Scientist: The target is a RidA family protein from Acidobacteriota.

Target sequence: MKRQPHHLAFFVGVLLVATGSTEAQDLKTEFLGSQQGFSHIAKTTAGGVTTILVSGQIGWADGAEAPAATLSEQAEIAFANVVKRLEQAGATAEDLVKTTVFIKDIDPDKVHQVGRAQAKVLQLDPPRAATWVGVTGLVYPSLLIEVEATAVLAAE

Starting minibinder sequence: DDDDDYSVTVPVSYNGKEYRIKVTLDKNENIVAKEILNADDDDEDIEDVLDRFLDRVEENGVEVLFPGPGYYIDLDQ

A model of the two together, with the target as the first chain:
Amino acid sequence: MKRQPHHLAFFVGVLLVATGSTEAQDLKTEFLGSQQGFSHIAKTTAGGVTTILVSGQIGWADGAEAPAATLSEQAEIAFANVVKRLEQAGATAEDLVKTTVFIKDIDPDKVHQVGRAQAKVLQLDPPRAATWVGVTGLVYPSLLIEVEATAVLAAE
Amino acid sequence: DDDDDYSVTVPVSYNGKEYRIKVTLDKNENIVAKEILNADDDDEDIEDVLDRFLDRVEENGVEVLFPGPGYYIDLDQ
Repeated sequence: MKRQPHHLAFFVGVLLVATGSTEAQDLKTEFLGSQQGFSHIAKTTAGGVTTILVSGQIGWADGAEAPAATLSEQAEIAFANVVKRLEQAGATAEDLVKTTVFIKDIDPDKVHQVGRAQAKVLQLDPPRAATWVGVTGLVYPSLLIEVEATAVLAAE
Repeated sequence: DDDDDYSVTVPVSYNGKEYRIKVTLDKNENIVAKEILNADDDDEDIEDVLDRFLDRVEENGVEVLFPGPGYYIDLDQ
């Protein structure tokens, strides 16, 4: 009885399906400038990208006994404090992607004052994502403005 | 001496077109430079935009340069 190995050669085209898989990246999170009840900075790195969250900054300069007296002064200080926190986190103002500004008892004149203060401290082009809203009050009665921020940069 | 100069970009509207005007201010808030950032070479309205913009600032004061996010100056008004 003869064996007949009749091999029909199939041309099997291999369909290479490139599946883009995003695996979980090593996540590193740091909290900097920690105080009782909060940190000034949260710094998260994953996948070669660092995201920095800056807690709301107020118009209180380092070493001062009180917040500054006027909205214009508090606004300049609050934006300067945002820049300081970015630098402490290893970023610059250029890495800023979003600001959120809280203005006590907001009106058009107060918006102009805060805009002037921002322009003196932050000269960013293109303009970043922004939210400006009025509030009836901040944590302390003398506070007139609070500024929180988000920055994004390539990891070192 | 330009060390204390600072800039603001002001969104304006004229004849249905939006312009971004970069204004440079000295420490006394005098305008020392201005530039339309999105000017096309063939835009015939550029001189009118700048003239109307400066007239608006003279009329209303430099506060109009700082309208906050989401606002613009309508130069047709």

All structures here, and all verdicts on binding, are computed rather than measured.

The first candidate is S7T, in the binder's first strand, where serine grazes target A119 and Q123. Should I expect it to leave binding intact, or change it?

Colleague: Expect it to leave binding about intact. Threonine hydrogen-bonds to target Q123, including through its backbone, but this apparently adds little. The starting design remains the parent sequence.

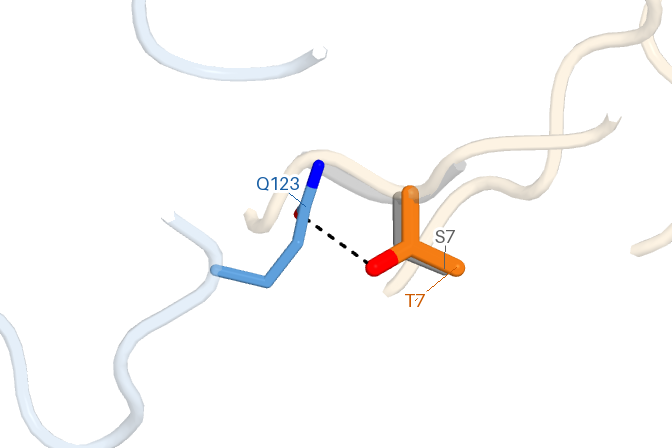
S7T beside target Q123, with the old side chain gray, the new one orange and target residues blue. Each close-up shows one of several predicted models, with close polar atoms joined by dashes; some don't hold up in repeat predictions, and the text doesn't count them.

Scientist: Binder loop residue E29 lies against target R116 and forms a salt bridge with it, while loop residue G68 skims target V111 and W132. Categorise E29D with G68E: affinity-enhancing, affinity-reducing, or affinity-neutral.

Colleague: Strongly affinity-reducing, by prediction, so both are dropped. No reliable bound arrangement emerges. Aspartate may be too short for the bridge, or the loop may need glycine's flexibility.

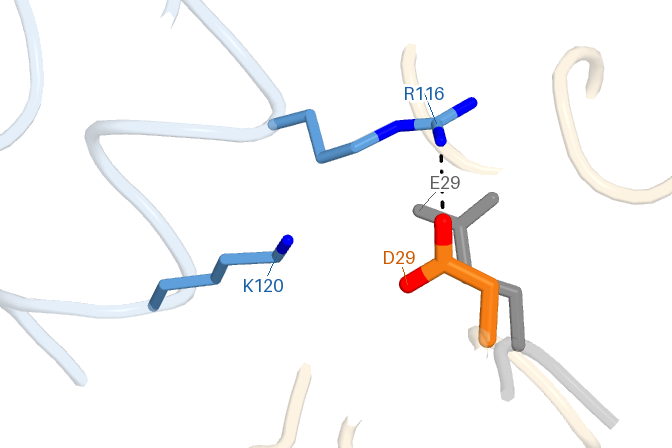
E29D with target R116 and K120.

Scientist: Binder T9, in the first strand, has no lasting contact, and loop residue P67 brushes target V111 and H112. Evaluate T9V with P67E: better binder, worse binder, or equivalent?

Colleague: A better binder in the predictions, and the new parent sequence. Binder E67 rests against target H112 and hydrogen-bonds to it, V9 lightly meets target Q123 and D125, and binder F66 loses its packing with target A119. Glutamate offers histidine a polar partner that proline's ring cannot, which may help, though either substitution could be responsible.

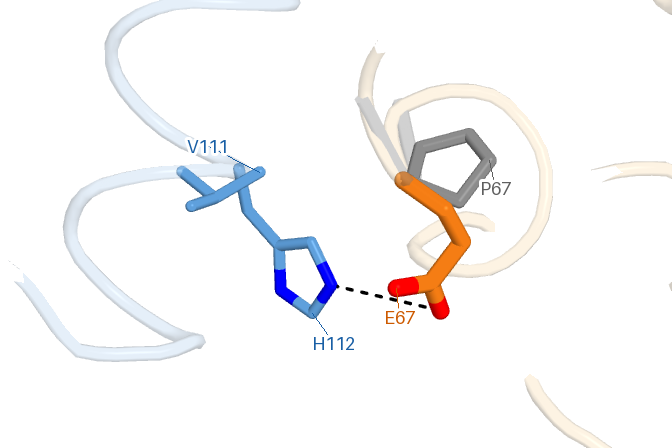
P67E with target V111 and H112.

Scientist: Binder S7 still grazes target A119 and Q123, and loop residue F66 lies across H112, G115 and R116 of the target helix. Might S7T with F66Y be expected to bind more poorly?

Colleague: Yes, poorer binding is expected, and the parent sequence stays. Both residues keep the same neighbours, so the contacts don't explain it. Since S7T alone is neutral in the starting design, I suspect tyrosine's hydroxyl, which can be costly to bury without a partner.

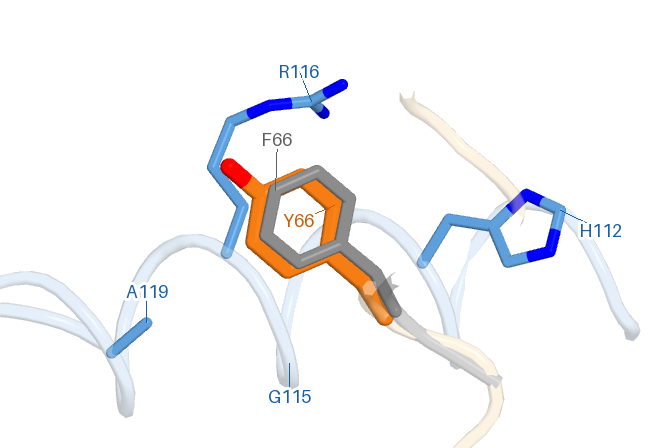
F66Y with target H112, G115, R116 and A119.

Scientist: In the binder's loops, L37 leans on target D125, and P69 sits against A130 and W132 in a target strand. Rate L37Y with P69M: helps, hurts, or neutral?

Colleague: It hurts predicted binding badly, and neither is kept. The complex is too uncertain to show new contacts. Flexible methionine may lose proline's compact fit against tryptophan, or tyrosine may crowd the target loop.

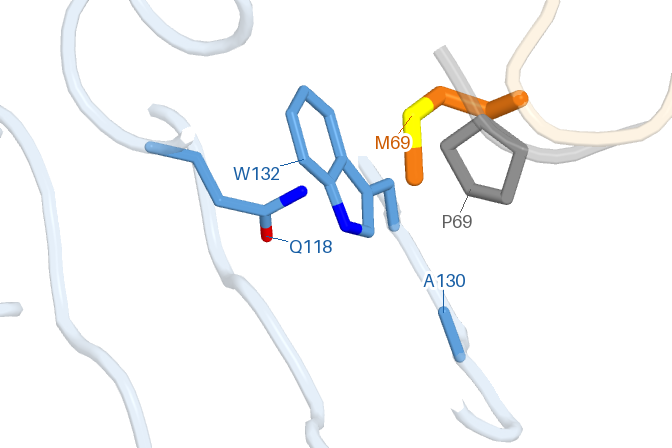
P69M with target Q118, A130 and W132.

Scientist: Binder V8, in the first strand, just reaches target A119 and Q123, while binder P69 meets target A130 and W132. Should I expect V8T with P69I to preserve binding, or change it?

Colleague: Expect a change, much for the worse, so the parent sequence stands. The binder cannot be placed with confidence. Both candidates that replace P69 fare badly, hinting that its ring shapes the loop, but each carries another substitution, here one that makes a hydrophobic position polar.

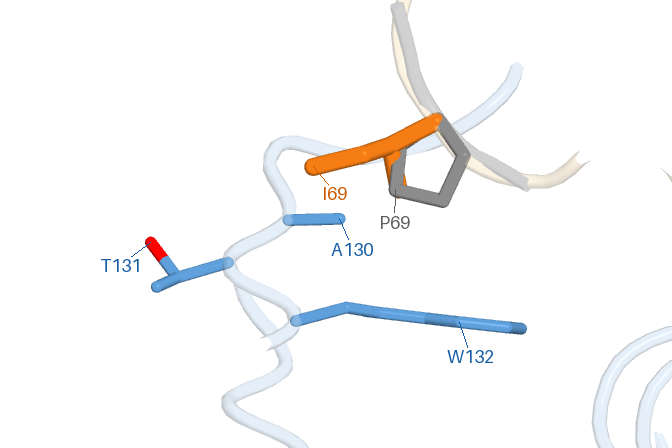
P69I with target A130, T131 and W132.

Scientist: Binder loop residues E29 and E63 both form salt bridges with target R116, and E63 also touches target H112. How would you categorise E29Q with E63Q?

Colleague: As sharply reducing computed affinity, so it is set aside. There is no dependable model of the complex. Glutamine keeps roughly glutamate's size but removes the charge, suggesting that target R116 needs an acidic partner at one or both positions.

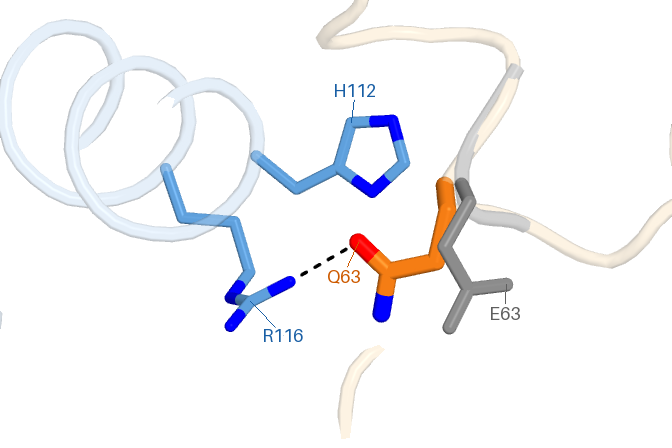
E63Q with target H112 and R116.

Scientist: Take binder S7, at the edge of target A119 and Q123, and binder F66, against target H112, G115 and R116. Does S7P with F66V make a better, worse or equivalent binder?

Colleague: A far worse one, as modelled, and it goes no further. No trustworthy placement emerges. Proline removes a backbone hydrogen-bond donor and may distort the strand, while valine may be too small to cover the target helix.

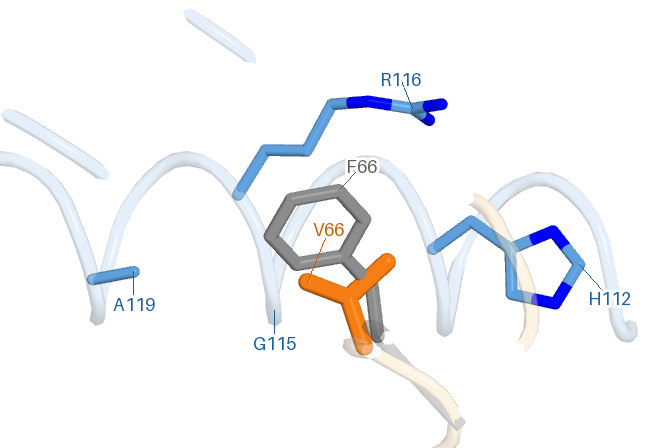
F66V with target H112, G115, R116 and A119.

Scientist: Binder R20, in the second strand, forms a salt bridge with target D125, as binder E63 does with target R116. Might R20K with E63I bind more poorly?

Colleague: Yes, much poorer binding is expected, and neither is carried forward. The contacts are too uncertain to read. Isoleucine cannot offer arginine a polar partner, and lysine, though positive, may lack the reach and geometry that target D125 needs. Either could matter.

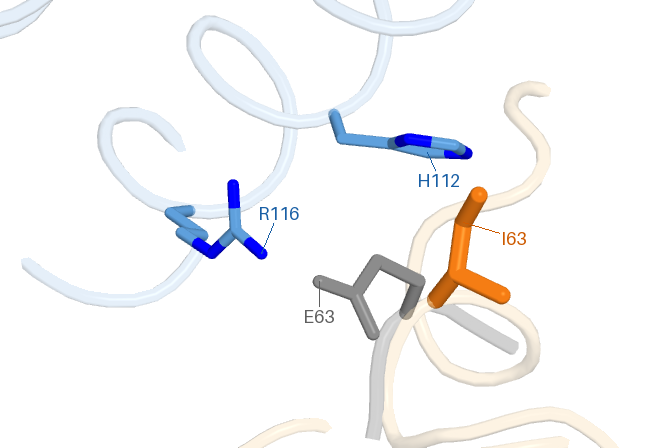
E63I with target H112 and R116.

Scientist: Binder Y6, in the first strand, covers A119 and K120 of the target helix, and binder P69 adjoins target A130 and W132. How do you rate Y6E with P69Y?

Colleague: It hurts greatly in the predictions, leaving the parent sequence unchanged. The binder finds no convincing position. Glutamate gives up a broad aromatic surface, and tyrosine may be too bulky for proline's place, so both patches could suffer.

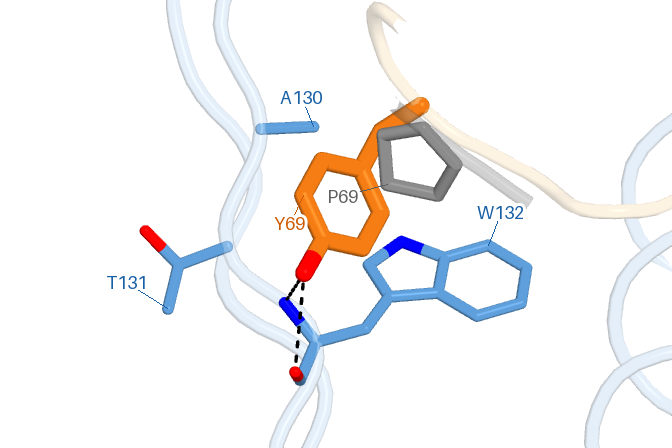
P69Y with target A130, T131 and W132.

Scientist: Binder loop residue L37 leans on D125 in a target loop. Should I expect L37S to leave binding intact, or change it?

Colleague: Expect it to change for the better; this becomes the parent sequence. Serine hydrogen-bonds to target D125. Binder V9 now settles against target D125 and P127, and binder R20 against target P126. A small hydroxyl probably suits the carboxylate better than a greasy leucine does, and may let the target loop come closer.

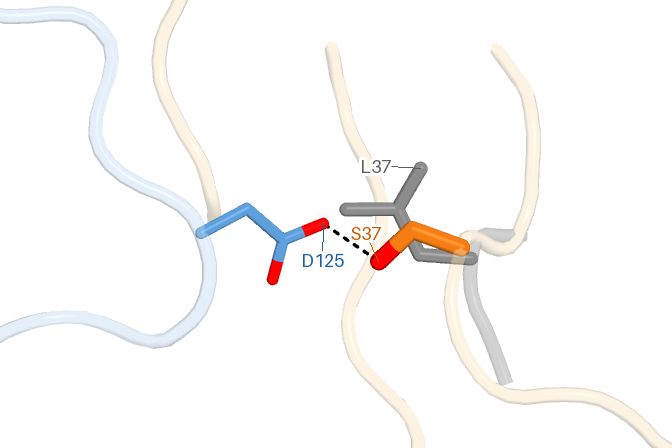
L37S with target D125.

Scientist: D55, in the binder's first helix, makes no persistent contact. Binder E63 touches target H112 and bridges to target R116. Categorise D55A with E63D: enhancing, reducing, or neutral?

Colleague: Predicted to be affinity-enhancing, and both enter the parent sequence. Binder D63 keeps those contacts and adds a hydrogen bond to target H112, while binder A55 still has no regular partner. The shorter acid may be better placed to serve histidine and arginine together, although an indirect contribution from alanine cannot be excluded.

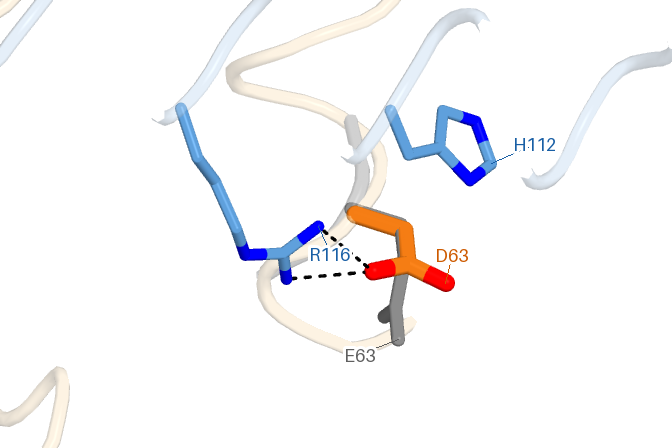
E63D with target H112 and R116.

Scientist: In this parent sequence, binder S7 again brushes target A119 and Q123. Evaluate S7T here: better, worse, or equivalent?

Colleague: About equivalent in predicted binding, so serine stays. Threonine makes the same glancing contacts, and its extra methyl group seems to find nothing useful to do.

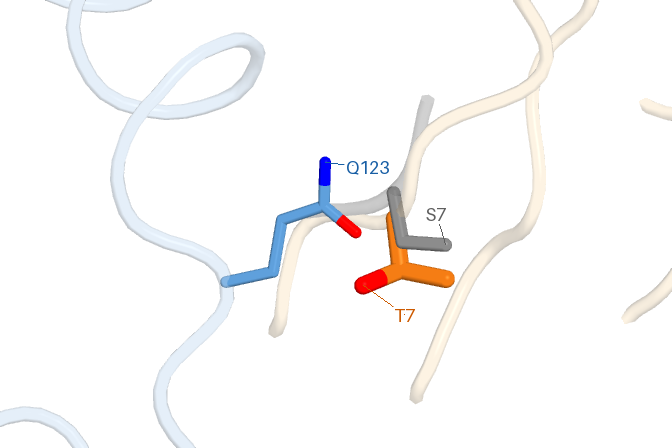
S7T with target Q123.

Scientist: Binder D63 nestles against target H112, hydrogen-bonds to it, and pairs with the charge of target R116. Might the D63Y variant bind more poorly?

Colleague: Yes, poorer binding is expected, so aspartate is retained. Tyrosine still touches target H112, but the hydrogen bond and salt bridge disappear, and binder F66 loses its packing with that histidine. Aromatic bulk apparently cannot replace those polar links.

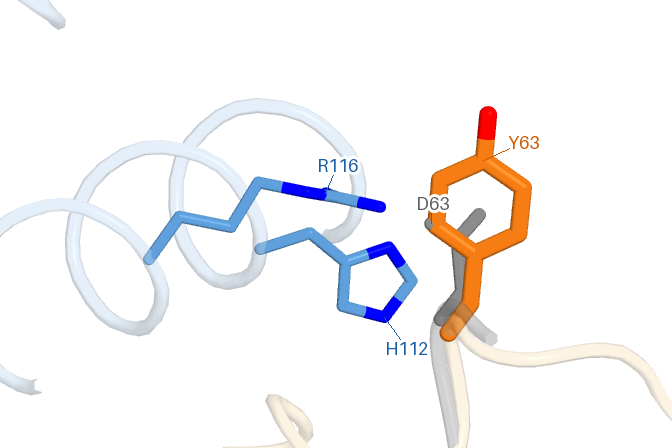
D63Y with target H112 and R116.

Scientist: Binder D41 sits in a loop without any sustained target contact. Rate D41P: helps, hurts, or neutral?

Colleague: Neutral, as computed, and it is not adopted. Proline doesn't engage the target either, and the loop seems to tolerate both the stiffening and the lost charge.

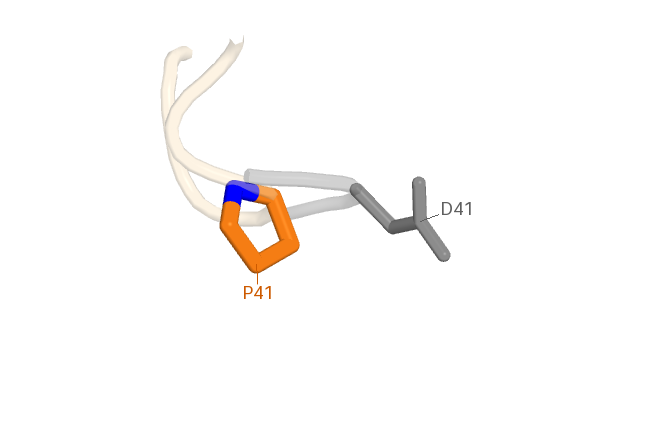
D41P, with no target residue near enough to draw.

Scientist: Binder Y6 covers target A119 and K120, and binder F66 spans target H112, G115 and R116. Should I expect Y6F with F66L to preserve binding, or change it?

Colleague: Expect a large change for the worse; both are discarded. Binder F6 keeps the same partners, while L66 holds target H112 and R116 but loses G115. A flat ring may fill the space over glycine better than branched leucine, though the missing hydroxyl at binder position 6 could also count.

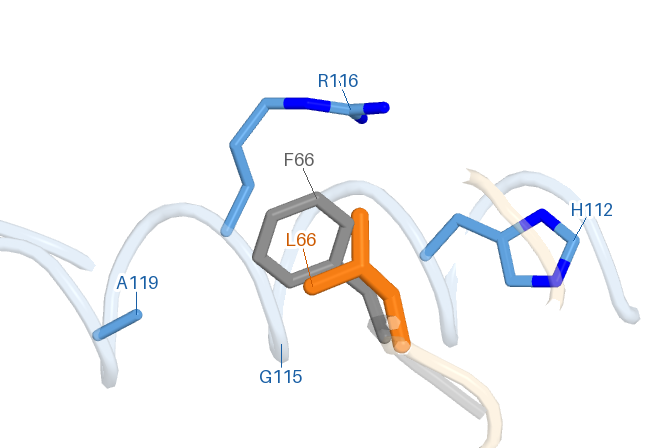
F66L with target H112, G115, R116 and A119.

Scientist: Binder S7 skims target A119 and Q123, and V32, in the binder's third strand, has no stable contact. Which category fits S7T with V32L?

Colleague: Affinity-neutral, by prediction, so the parent sequence holds. Threonine touches the same residues just as lightly, and leucine gains no partner. These conservative substitutions probably leave the interface much as it is.

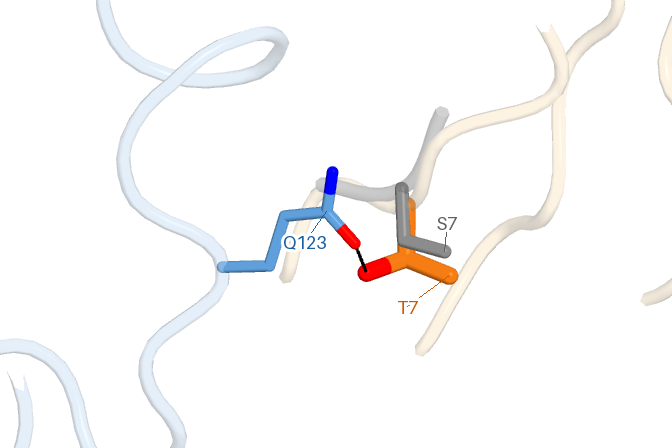
S7T beside target Q123.

Scientist: Binder S7 has those faint contacts with target A119 and Q123, and binder D63 links target H112 and R116. Evaluate S7Y with D63S: better, worse, or equivalent?

Colleague: Roughly equivalent, as modelled, and neither is adopted. Binder Y7 lies against target Q123, with hydrogen bonds involving the backbones. Binder S63 trades the salt bridge for a hydrogen bond to target R116, and touches target H112 without hydrogen-bonding to it. Binder F66 also loses its packing with that histidine. Gains may offset losses, or a small polar residue may simply suffice at 63.

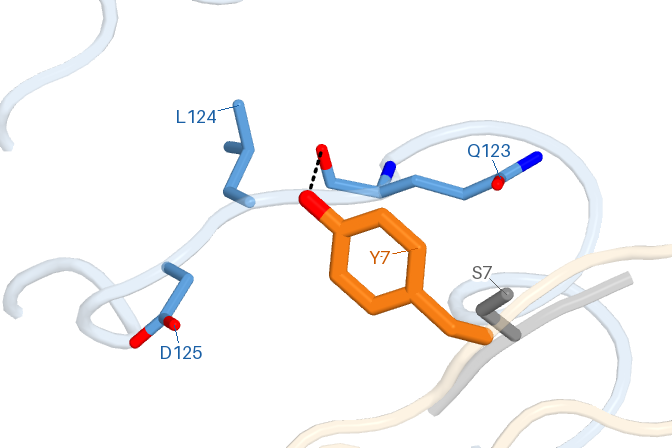
S7Y with target Q123, L124 and D125.

Scientist: Which design comes out best overall?

Colleague: The one carrying T9V, L37S, D55A, E63D and P67E. It is predicted to bind far better than the start, with a confidently modelled interface.

Final sequence: DDDDDYSVVVPVSYNGKEYRIKVTLDKNENIVAKEISNADDDDEDIEDVLDRFLARVEENGVDVLFEGPGYYIDLDQ

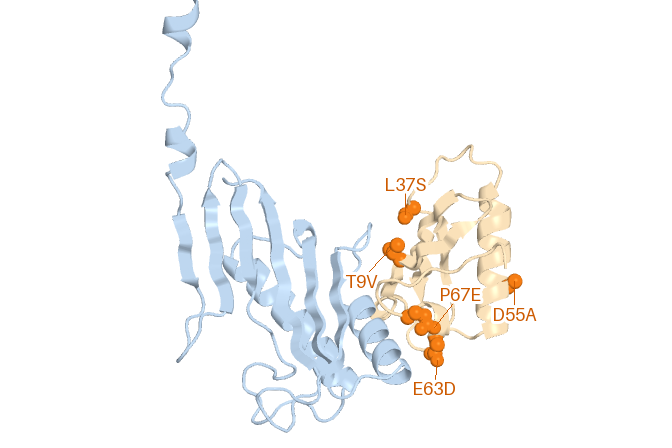
The whole final complex, with the target pale blue, the binder pale orange and side chains that differ from the start as orange spheres.

Scientist: What does this target want from a binder?

Colleague: Along the target helix, the predictions favor aromatic packing beside acidic side chains. Binder F66 covers target H112, G115 and R116, while binder Y6 covers target A119 and K120, with V8 also against that alanine. Binder E29 and D63 pair with target R116, and binder D63 and E67 hydrogen-bond to target H112. Position 63 seems to need a polar link to the arginine: aspartate serves, and serine is tolerated alongside S7Y.

At the target loop, they favor a small hydrogen-bonding residue at binder position 37, the clearest single gain. That serine joins binder R20 in holding target D125, while binder V9 and R20 meet target P127 and P126, respectively. At target A130 and W132, they favor keeping the binder's compact P69.

They argue against neutralising both acids near target R116, or putting a bulky residue at binder position 63. Candidates replacing binder Y6, V8, R20, E29, F66, G68 or P69 all fare worse too, though always with paired substitutions, so individual blame is uncertain. The substitutions at binder positions 32 and 41, like S7T, offer no predicted gain.